A binder for this site on CysO, a sulfur carrier protein from Planctomycetia, faces a problem of mixed chemistry. Hydrophobic side chains on the target's strands lie among polar and charged groups, so an antibody has to cover the former while leaving the latter with partners or access to water.

Target sequence: MNLVIPTALRKHCDGRKQIELTASTVGDALEGIAKDYPELHAALIGPDGDVASHINLFVNDQNVRDLSGLQTVAGERDELLIVSALAGG

Starting antibody Fv: VH: QVQLVESGGGSVQPGRSLRLSCEASGFTSDVDFMHWVRQPPGKGLEWVSSIFDQTDIPAYADSVKGRFTISRDNARNSLYLQMNSLRLEDTAFYYCAKSPLPLSDSEPLKFYWGQGTLVTVSS VL: QSVLTQPPSASGTPGQRVTISCSGSSSNIGSGNVYWYQQLPGTAPKLLIYRDNKRASGVPDRFSGSRSGTSASLAISGLRSEDEADYYCAASRRGFGRVWVFGTGTKVTVL

The predicted pose of the binder on its target:
Amino acid sequence: MNLVIPTALRKHCDGRKQIELTASTVGDALEGIAKDYPELHAALIGPDGDVASHINLFVNDQNVRDLSGLQTVAGERDELLIVSALAGG
Amino acid sequence: QVQLVESGGGSVQPGRSLRLSCEASGFTSDVDFMHWVRQPPGKGLEWVSSIFDQTDIPAYADSVKGRFTISRDNARNSLYLQMNSLRLEDTAFYYCAKSPLPLSDSEPLKFYWGQGTLVTVSS
Amino acid sequence: QSVLTQPPSASGTPGQRVTISCSGSSSNIGSGNVYWYQQLPGTAPKLLIYRDNKRASGVPDRFSGSRSGTSASLAISGLRSEDEADYYCAASRRGFGRVWVFGTGTKVTVL
């Protein structure tokens, strides 16, 4: 699974544009970054343990909120796109 | 009054360069993909390149990788395609396209196209 | 590998059903997210179908899409003279609209 990082959040992961992770669900992938990138994890996961309200996660052009949320299944070849609702412009 | 307007097309010899521009107007500040798609006269569509607003990570078709560079300037609502080392097979109408990312399955996907600009590569 | 295969042409009389096939591979159509575009002569393409079977805004319900395995199909029921156009399938290699491959195109003629 390839986690794709928006420019605004790259300060939390040493400037990385992408992070490769081995996980079977979206939630497991995000927990996989908590040890190495705790600030990125805190930006993505709200205090209730769900995706933060201003963050959208997409697997194969579908928002996980329209799927199974953090339990959404995603495989080795999938991209997990992180989108911040803080619009550029 | 959503519009995409391409410019910068023209006739050039093989090995030369051109820079295409696309100016977007009438859009709200949306999160979107922007694309270049080309169509040789009388032939089919070919995807060339895409870039996403928030990641600024480009993707390219194999046929143009290493020769073409996509970029965007959000302050000017503009998309660019730098085309270097042009070849006869690059002759086509080049379309700019923009696809806002829908946040929900209930939102219909919108996909906007410009009018195209002609690039002719001939000796 | 960088193109989806469509029949070069299809035809029908007004009121008939016309179908257009689109053949790809496991890395594109097989992973989902097939799109269909209509292109009238001398104009830019228009999105008809996205995510296999969803109609774009303003597209009549006589247009429908489907995907099975590594193939997709566009159906036009109740064929009308204004449906005479070129039709292209497209797919994202990872089901994501970042990287595309287009089909070879099908010219639909209304007899």

Residues are numbered sequentially along each chain. Every structure and binding outcome here comes from prediction, with nothing measured. Each mutant is made from, and compared with, the baseline, meaning the best design so far.

## Mutant 1

Q: What does light-chain p.Phe96Trp do in CDR-L3?

A: It is predicted to be tolerated, with no real gain or loss. Phe96 rests against target Leu81, whereas the larger tryptophan lies against target Asn2 and Glu20. Elsewhere, heavy-chain Leu103 gains contact with target Asn56, and light-chain Tyr35 loses its hydrogen bond to target Asp61. These shifts may cancel out. The starting design remains the baseline.

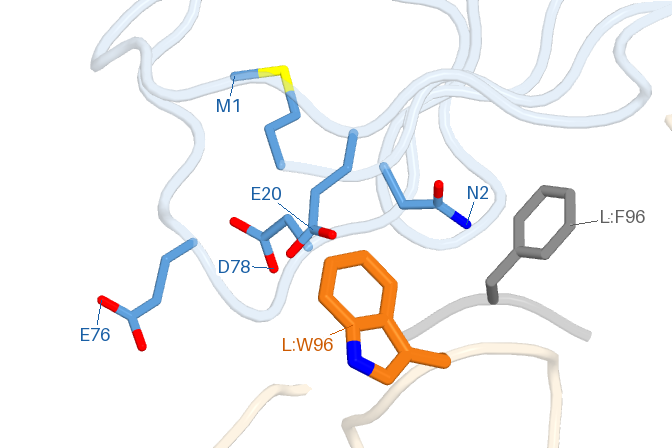
Light-chain p.Phe96Trp with the old binder laid onto the new pose, showing the old side chain in gray, the new in orange, and target residues including Asn2 and Glu20 in blue. These views use one predicted model apiece and draw its polar contacts as dashes; the description keeps to bonds found in a majority of the models.

## Mutant 2

Q: What if heavy-chain p.Leu101Arg, in CDR-H3, accompanies light-chain p.Phe96Trp?

A: The pair underperforms in silico and is dropped. Heavy-chain Arg101 forms a salt bridge with target Asp61, but gives up leucine's contact with target Phe58. Light-chain Trp96 meets target Leu81 and hydrogen-bonds to target Glu79. Since the tryptophan alone is neutral, suspicion falls on the arginine: an ion pair may not repay the loss of hydrophobic cover.

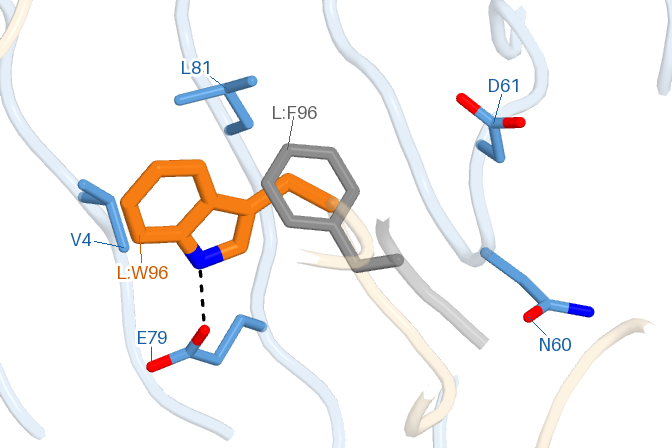
Light-chain p.Phe96Trp near target Asp61, Glu79 and Leu81.

## Mutant 3

Q: How does heavy-chain p.Asp105Pro fare with light-chain p.Gly95Arg?

A: This mutant is less likely to bind, by the model, and is set aside. In CDR-H3, proline removes a negative charge close to target Asp66 and still touches that residue, but the backbone hydrogen bond to it disappears. So does the one from heavy-chain Leu103 to target Asn63. Light-chain Arg95 only grazes target Asn60 and Glu79. Proline may distort the loop, though neither substitution is tested alone.

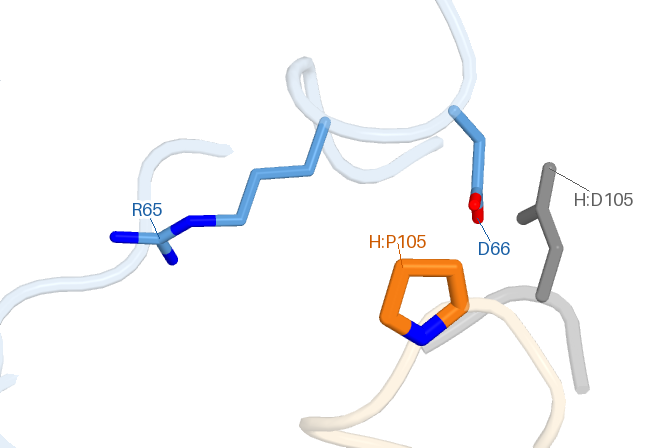
Heavy-chain p.Asp105Pro near target Arg65 and Asp66, with the old binder laid onto the new pose.

## Mutant 4

Q: What comes of heavy-chain p.Val31Leu in CDR-H1?

A: It is predicted to be advantageous and becomes the baseline. Valine brushes target Val83 and Ser84, and leucine extends that light contact to target Ala85. A longer nonpolar side chain plausibly fills space at this edge, although such faint contacts explain the gain only partly.

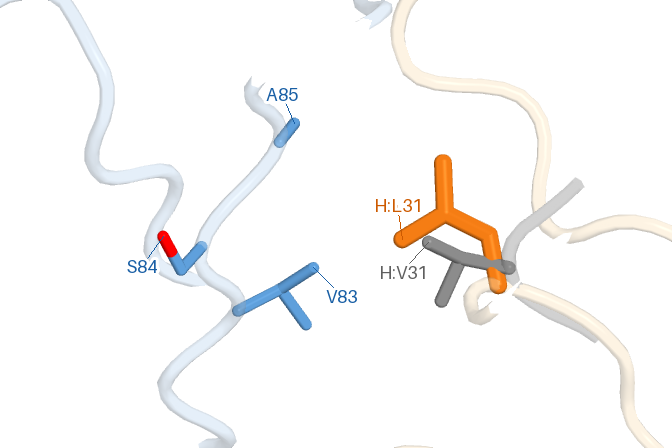
Heavy-chain p.Val31Leu beside target Val83, Ser84 and Ala85.

## Mutant 5

Q: What does heavy-chain p.Leu101Arg do by itself?

A: The mutant is much less likely to bind, by the model, and leucine stays. Leu101 sits against target Phe58, but with arginine the antibody cannot be placed reliably, so no new contacts can be read. Leucine probably suits the aromatic ring because it covers it without bringing a charge that needs solvating.

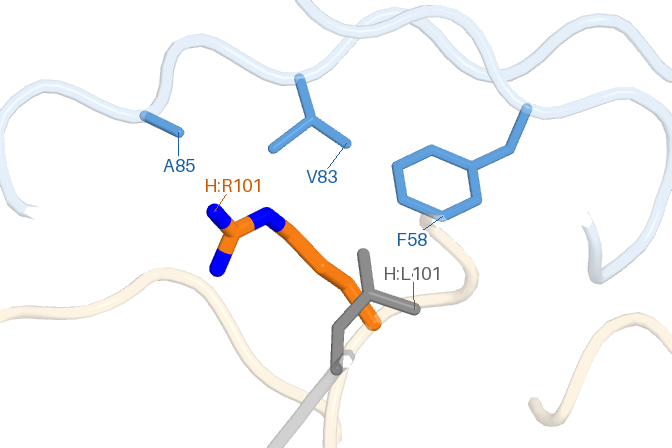
Heavy-chain p.Leu101Arg laid onto the earlier design's pose, near target Phe58, Val83 and Ala85.

## Mutant 6

Q: What happens with heavy-chain p.Phe52Leu and p.Asp105Asn together?

A: They are predicted to be severely damaging, and neither is kept. In CDR-H2, Phe52 spans target Leu81 and Val83, while the smaller leucine reaches only Leu81. Asn105 sheds the negative charge, keeps the backbone hydrogen bond to target Asp66 and adds a hydrogen bond to target Asn63's backbone. Those changes look benign, making lost hydrophobic coverage the likelier, though unproven, cause.

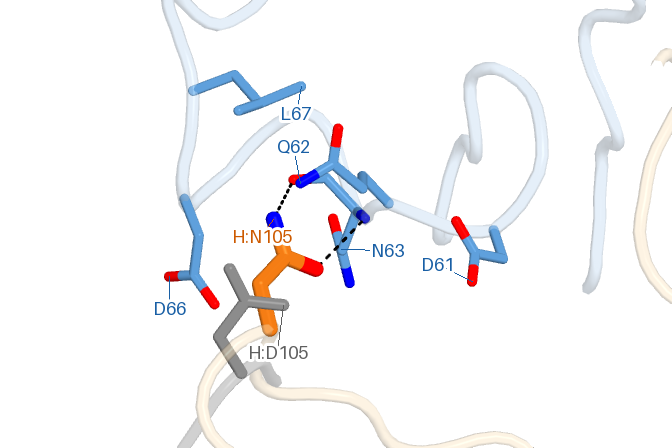
Heavy-chain p.Asp105Asn near target Gln62, Asn63 and Asp66.

## Mutant 7

Q: What is the effect of heavy-chain p.Pro102Trp in CDR-H3?

A: It underperforms in silico, so proline is retained. Pro102 just skims target Phe58, and tryptophan finds no consistent partner at all. Further along the loop, heavy-chain Asp105 loses both its backbone hydrogen bond and its packing with target Asp66. The proline's rigid ring may help hold its neighbours in position.

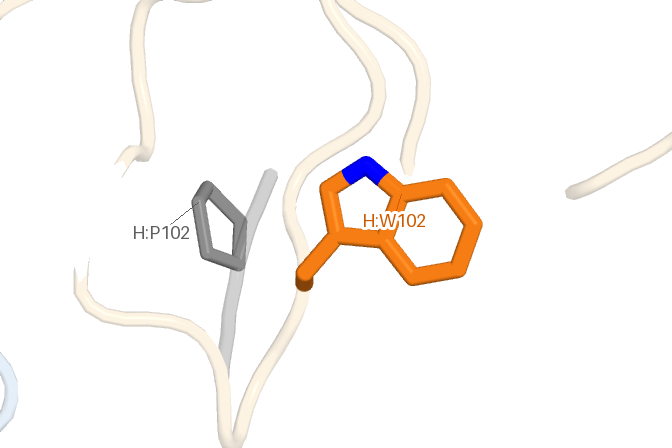
Heavy-chain p.Pro102Trp, with no target residue close enough to be drawn.

## Mutant 8

Q: How does heavy-chain p.Gln54Glu play out in CDR-H2?

A: It is predicted to be highly damaging and is discarded. Gln54 makes backbone hydrogen bonds with target Thr7, hydrogen-bonds to the backbone of target Ser84, and nestles against target Val83 and Ser84. Glutamate merely lies against target Pro6 and Val83. It has nearly the same shape, but it is charged and lacks the amide's donor group, which probably unravels the network.

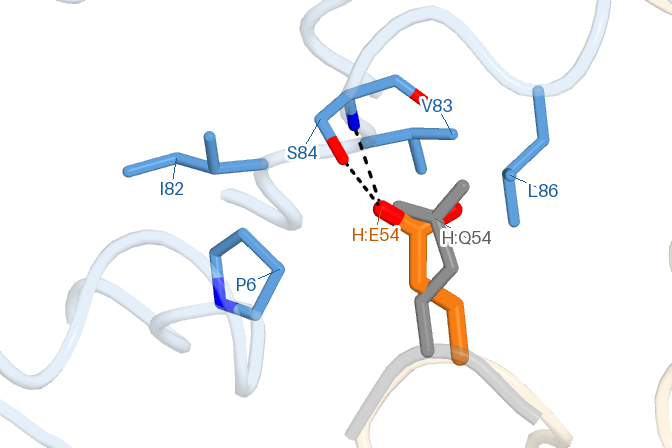
Heavy-chain p.Gln54Glu among target Pro6, Val83 and Ser84.

## Mutant 9

Q: What follows from heavy-chain p.Ile57Leu plus light-chain p.Gly95Glu?

A: The combination underperforms badly in silico, leaving the baseline unchanged. In CDR-H2, Ile57 leans on target Lys17, whereas leucine turns to target Val4 and Gln18. Light-chain position 95 exchanges a faint contact with target Asn60 for one with target Arg77, and heavy-chain Leu31 settles against target Val83. Altered branching or the loss of a flexible glycine could be responsible, but the contacts do not explain so large a drop.

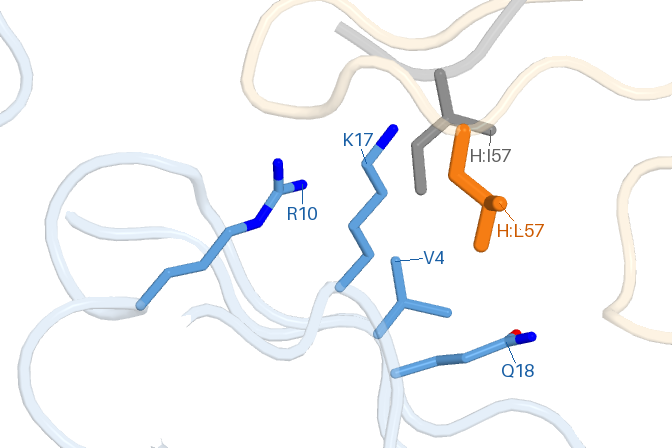
Heavy-chain p.Ile57Leu near target Val4, Lys17 and Gln18.

## Mutant 10

Q: What about heavy-chain p.Phe52Tyr with heavy-chain p.Leu103Glu?

A: By the model, this mutant is far less likely to bind, and it goes no further. In the baseline, Phe52 covers target Leu81 and Val83, while Leu103 touches target Ala85 and makes a backbone hydrogen bond to target Asn63. The mutant yields no trustworthy arrangement. Both substitutions put polar groups at nonpolar contacts, so either could be at fault.

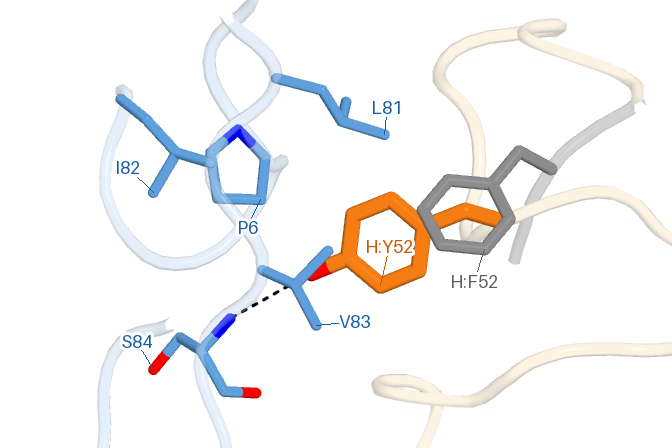
Heavy-chain p.Phe52Tyr near target Leu81 and Val83.

## Mutant 11

Q: What does heavy-chain p.Leu103Gly do alone?

A: It is predicted to be very damaging, and leucine stays. The model again cannot settle on a complex. Glycine could in principle keep the backbone hydrogen bond to target Asn63, but it has no side chain to set against target Ala85 and it loosens the loop. The leucine probably supplies both packing and shape.

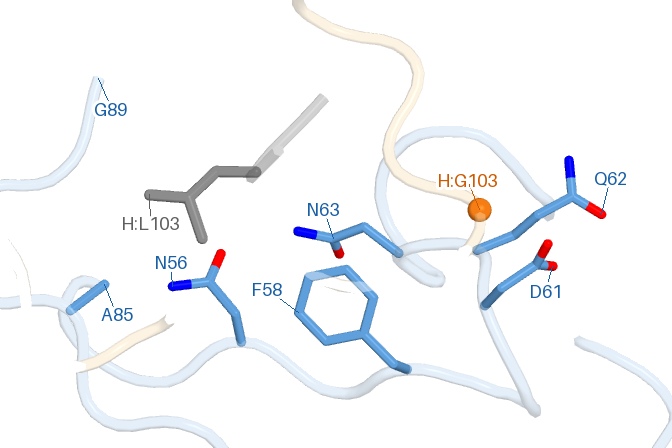
Heavy-chain p.Leu103Gly laid onto the earlier design's pose, near target Phe58, Asn63 and Ala85.

## Mutant 12

Q: How do light-chain p.Phe96Trp and p.Trp100Phe fare together in CDR-L3?

A: They outperform the baseline in silico, and both are carried forward. In the baseline containing heavy-chain Leu31, light-chain Phe96 lies against target Asp61. Trp96 instead meets target Leu81, a more natural partner for an aromatic ring. Neither residue at light-chain position 100 keeps in contact with the target, so any effect there is presumably indirect. Tryptophan alone was neutral on the starting design, and the credit belongs to the pair.

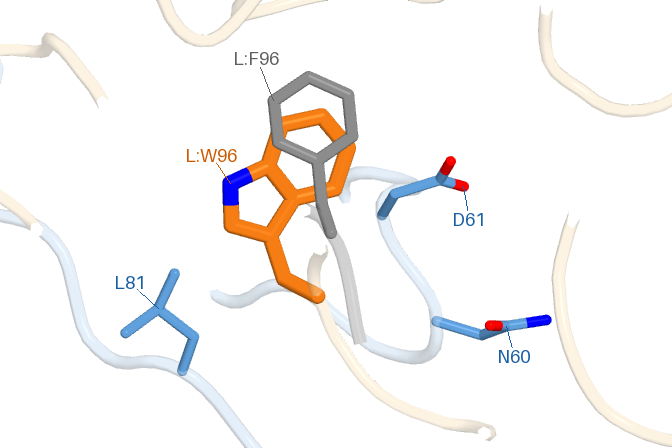
Light-chain p.Phe96Trp near target Asn60, Asp61 and Leu81.

## Mutant 13

Q: What results from combining heavy-chain p.Leu101Arg and p.Asp105Pro?

A: The mutant is much less likely to bind, by the model, and is dropped. No dependable complex emerges. The substitutions replace the leucine covering target Phe58 and the aspartate whose backbone bonds to target Asp66. Arginine alone gave a similar result earlier, so proline's share is unknown.

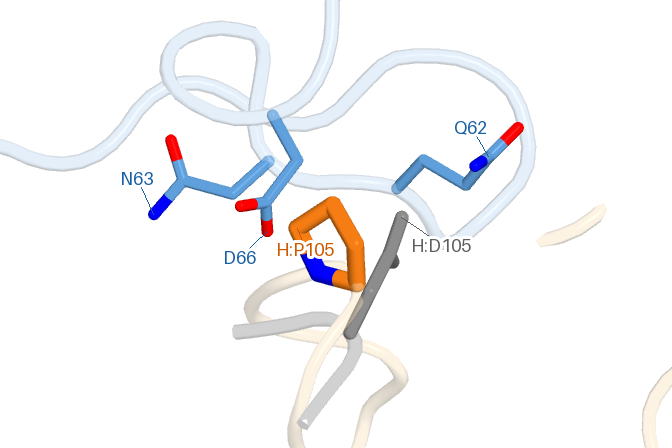
Heavy-chain p.Asp105Pro laid onto the earlier design's pose, near target Gln62, Asn63 and Asp66.

## Mutant 14

Q: And heavy-chain p.Leu101Arg with heavy-chain p.Pro108Lys?

A: This pair is predicted to be strongly damaging and is not adopted. Arg101 leaves target Phe58 and makes only glancing contact with target Val83, Ser84, Ala85 and Ala87. Position 108 has no lasting target contact as proline or lysine. Lysine's role is unresolved, but the result fits a preference for leucine beside the target's aromatic ring.

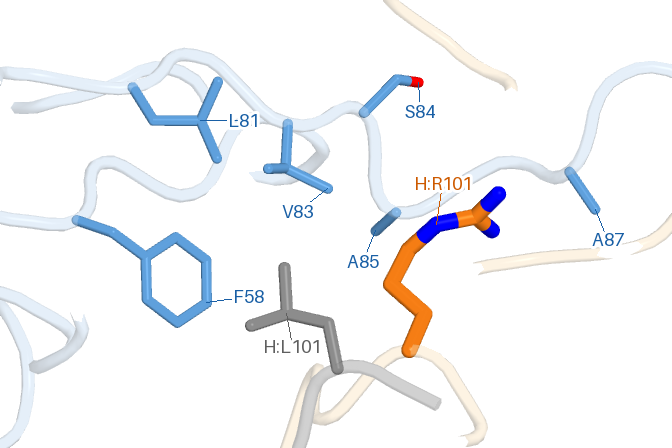
Heavy-chain p.Leu101Arg near target Phe58, Val83, Ser84, Ala85 and Ala87.

## Mutant 15

Q: What happens when heavy-chain p.Ile57Leu joins light-chain p.Arg51Lys?

A: The mutant underperforms by a wide margin in silico, and the baseline stands. Heavy-chain Leu57 keeps the contact with target Lys17 and adds target Gln18. In CDR-L2, Arg51 rests against target Gln62, while lysine instead forms a salt bridge with target Asp66. These contacts offer no clear reason for the loss. Both mutants containing Leu57 fare poorly, but neither isolates it.

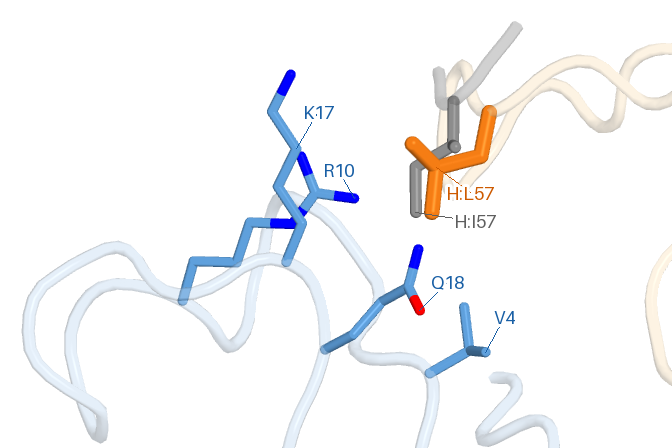
Heavy-chain p.Ile57Leu near target Lys17 and Gln18.

## What the target asks of a binder

The best design overall is mutant 12, carrying heavy-chain p.Val31Leu and light-chain p.Phe96Trp and p.Trp100Phe. By the model, it is far more likely to bind than the starting antibody, and its interface is predicted with confidence.

Final sequence: VH: QVQLVESGGGSVQPGRSLRLSCEASGFTSDLDFMHWVRQPPGKGLEWVSSIFDQTDIPAYADSVKGRFTISRDNARNSLYLQMNSLRLEDTAFYYCAKSPLPLSDSEPLKFYWGQGTLVTVSS VL: QSVLTQPPSASGTPGQRVTISCSGSSSNIGSGNVYWYQQLPGTAPKLLIYRDNKRASGVPDRFSGSRSGTSASLAISGLRSEDEADYYCAASRRGWGRVFVFGTGTKVTVL

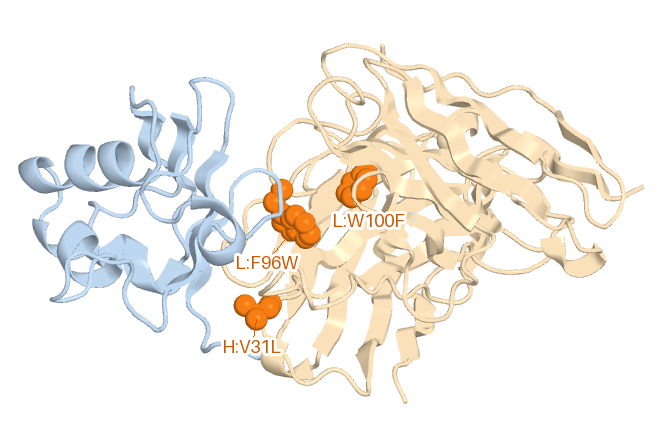
The final complex, with the target pale blue, the binder pale orange and the side chains that differ from the start as orange spheres.

The predictions favor hydrophobic cover for the target's nonpolar residues. Heavy-chain Phe52 spans target Leu81 and Val83, with light-chain Trp96, introduced alongside Phe100, also meeting Leu81. Heavy-chain Leu101 and Leu103 cover target Phe58, and heavy-chain Leu31 and Leu103 reach target Ala85.

They also favor a neutral amide at heavy-chain Gln54, which bonds with target Thr7 and Ser84, and a CDR-H3 that keeps Pro102 and its backbone hydrogen bonds to target Asn63 and Asp66. Light-chain Arg94 and Arg98 pair with target Asp78 and Glu79, though neither is tested by substitution.

The clearest things to avoid are arginine at heavy-chain 101, glutamate at 54, glycine at 103 and tryptophan at 102. Changes at heavy-chain 52, 57 and 105 fare poorly too, but are seen only in combinations. In these predictions, a new salt bridge is no guarantee of improvement, and the favored design refines hydrophobic fit while preserving the backbone hydrogen bonds.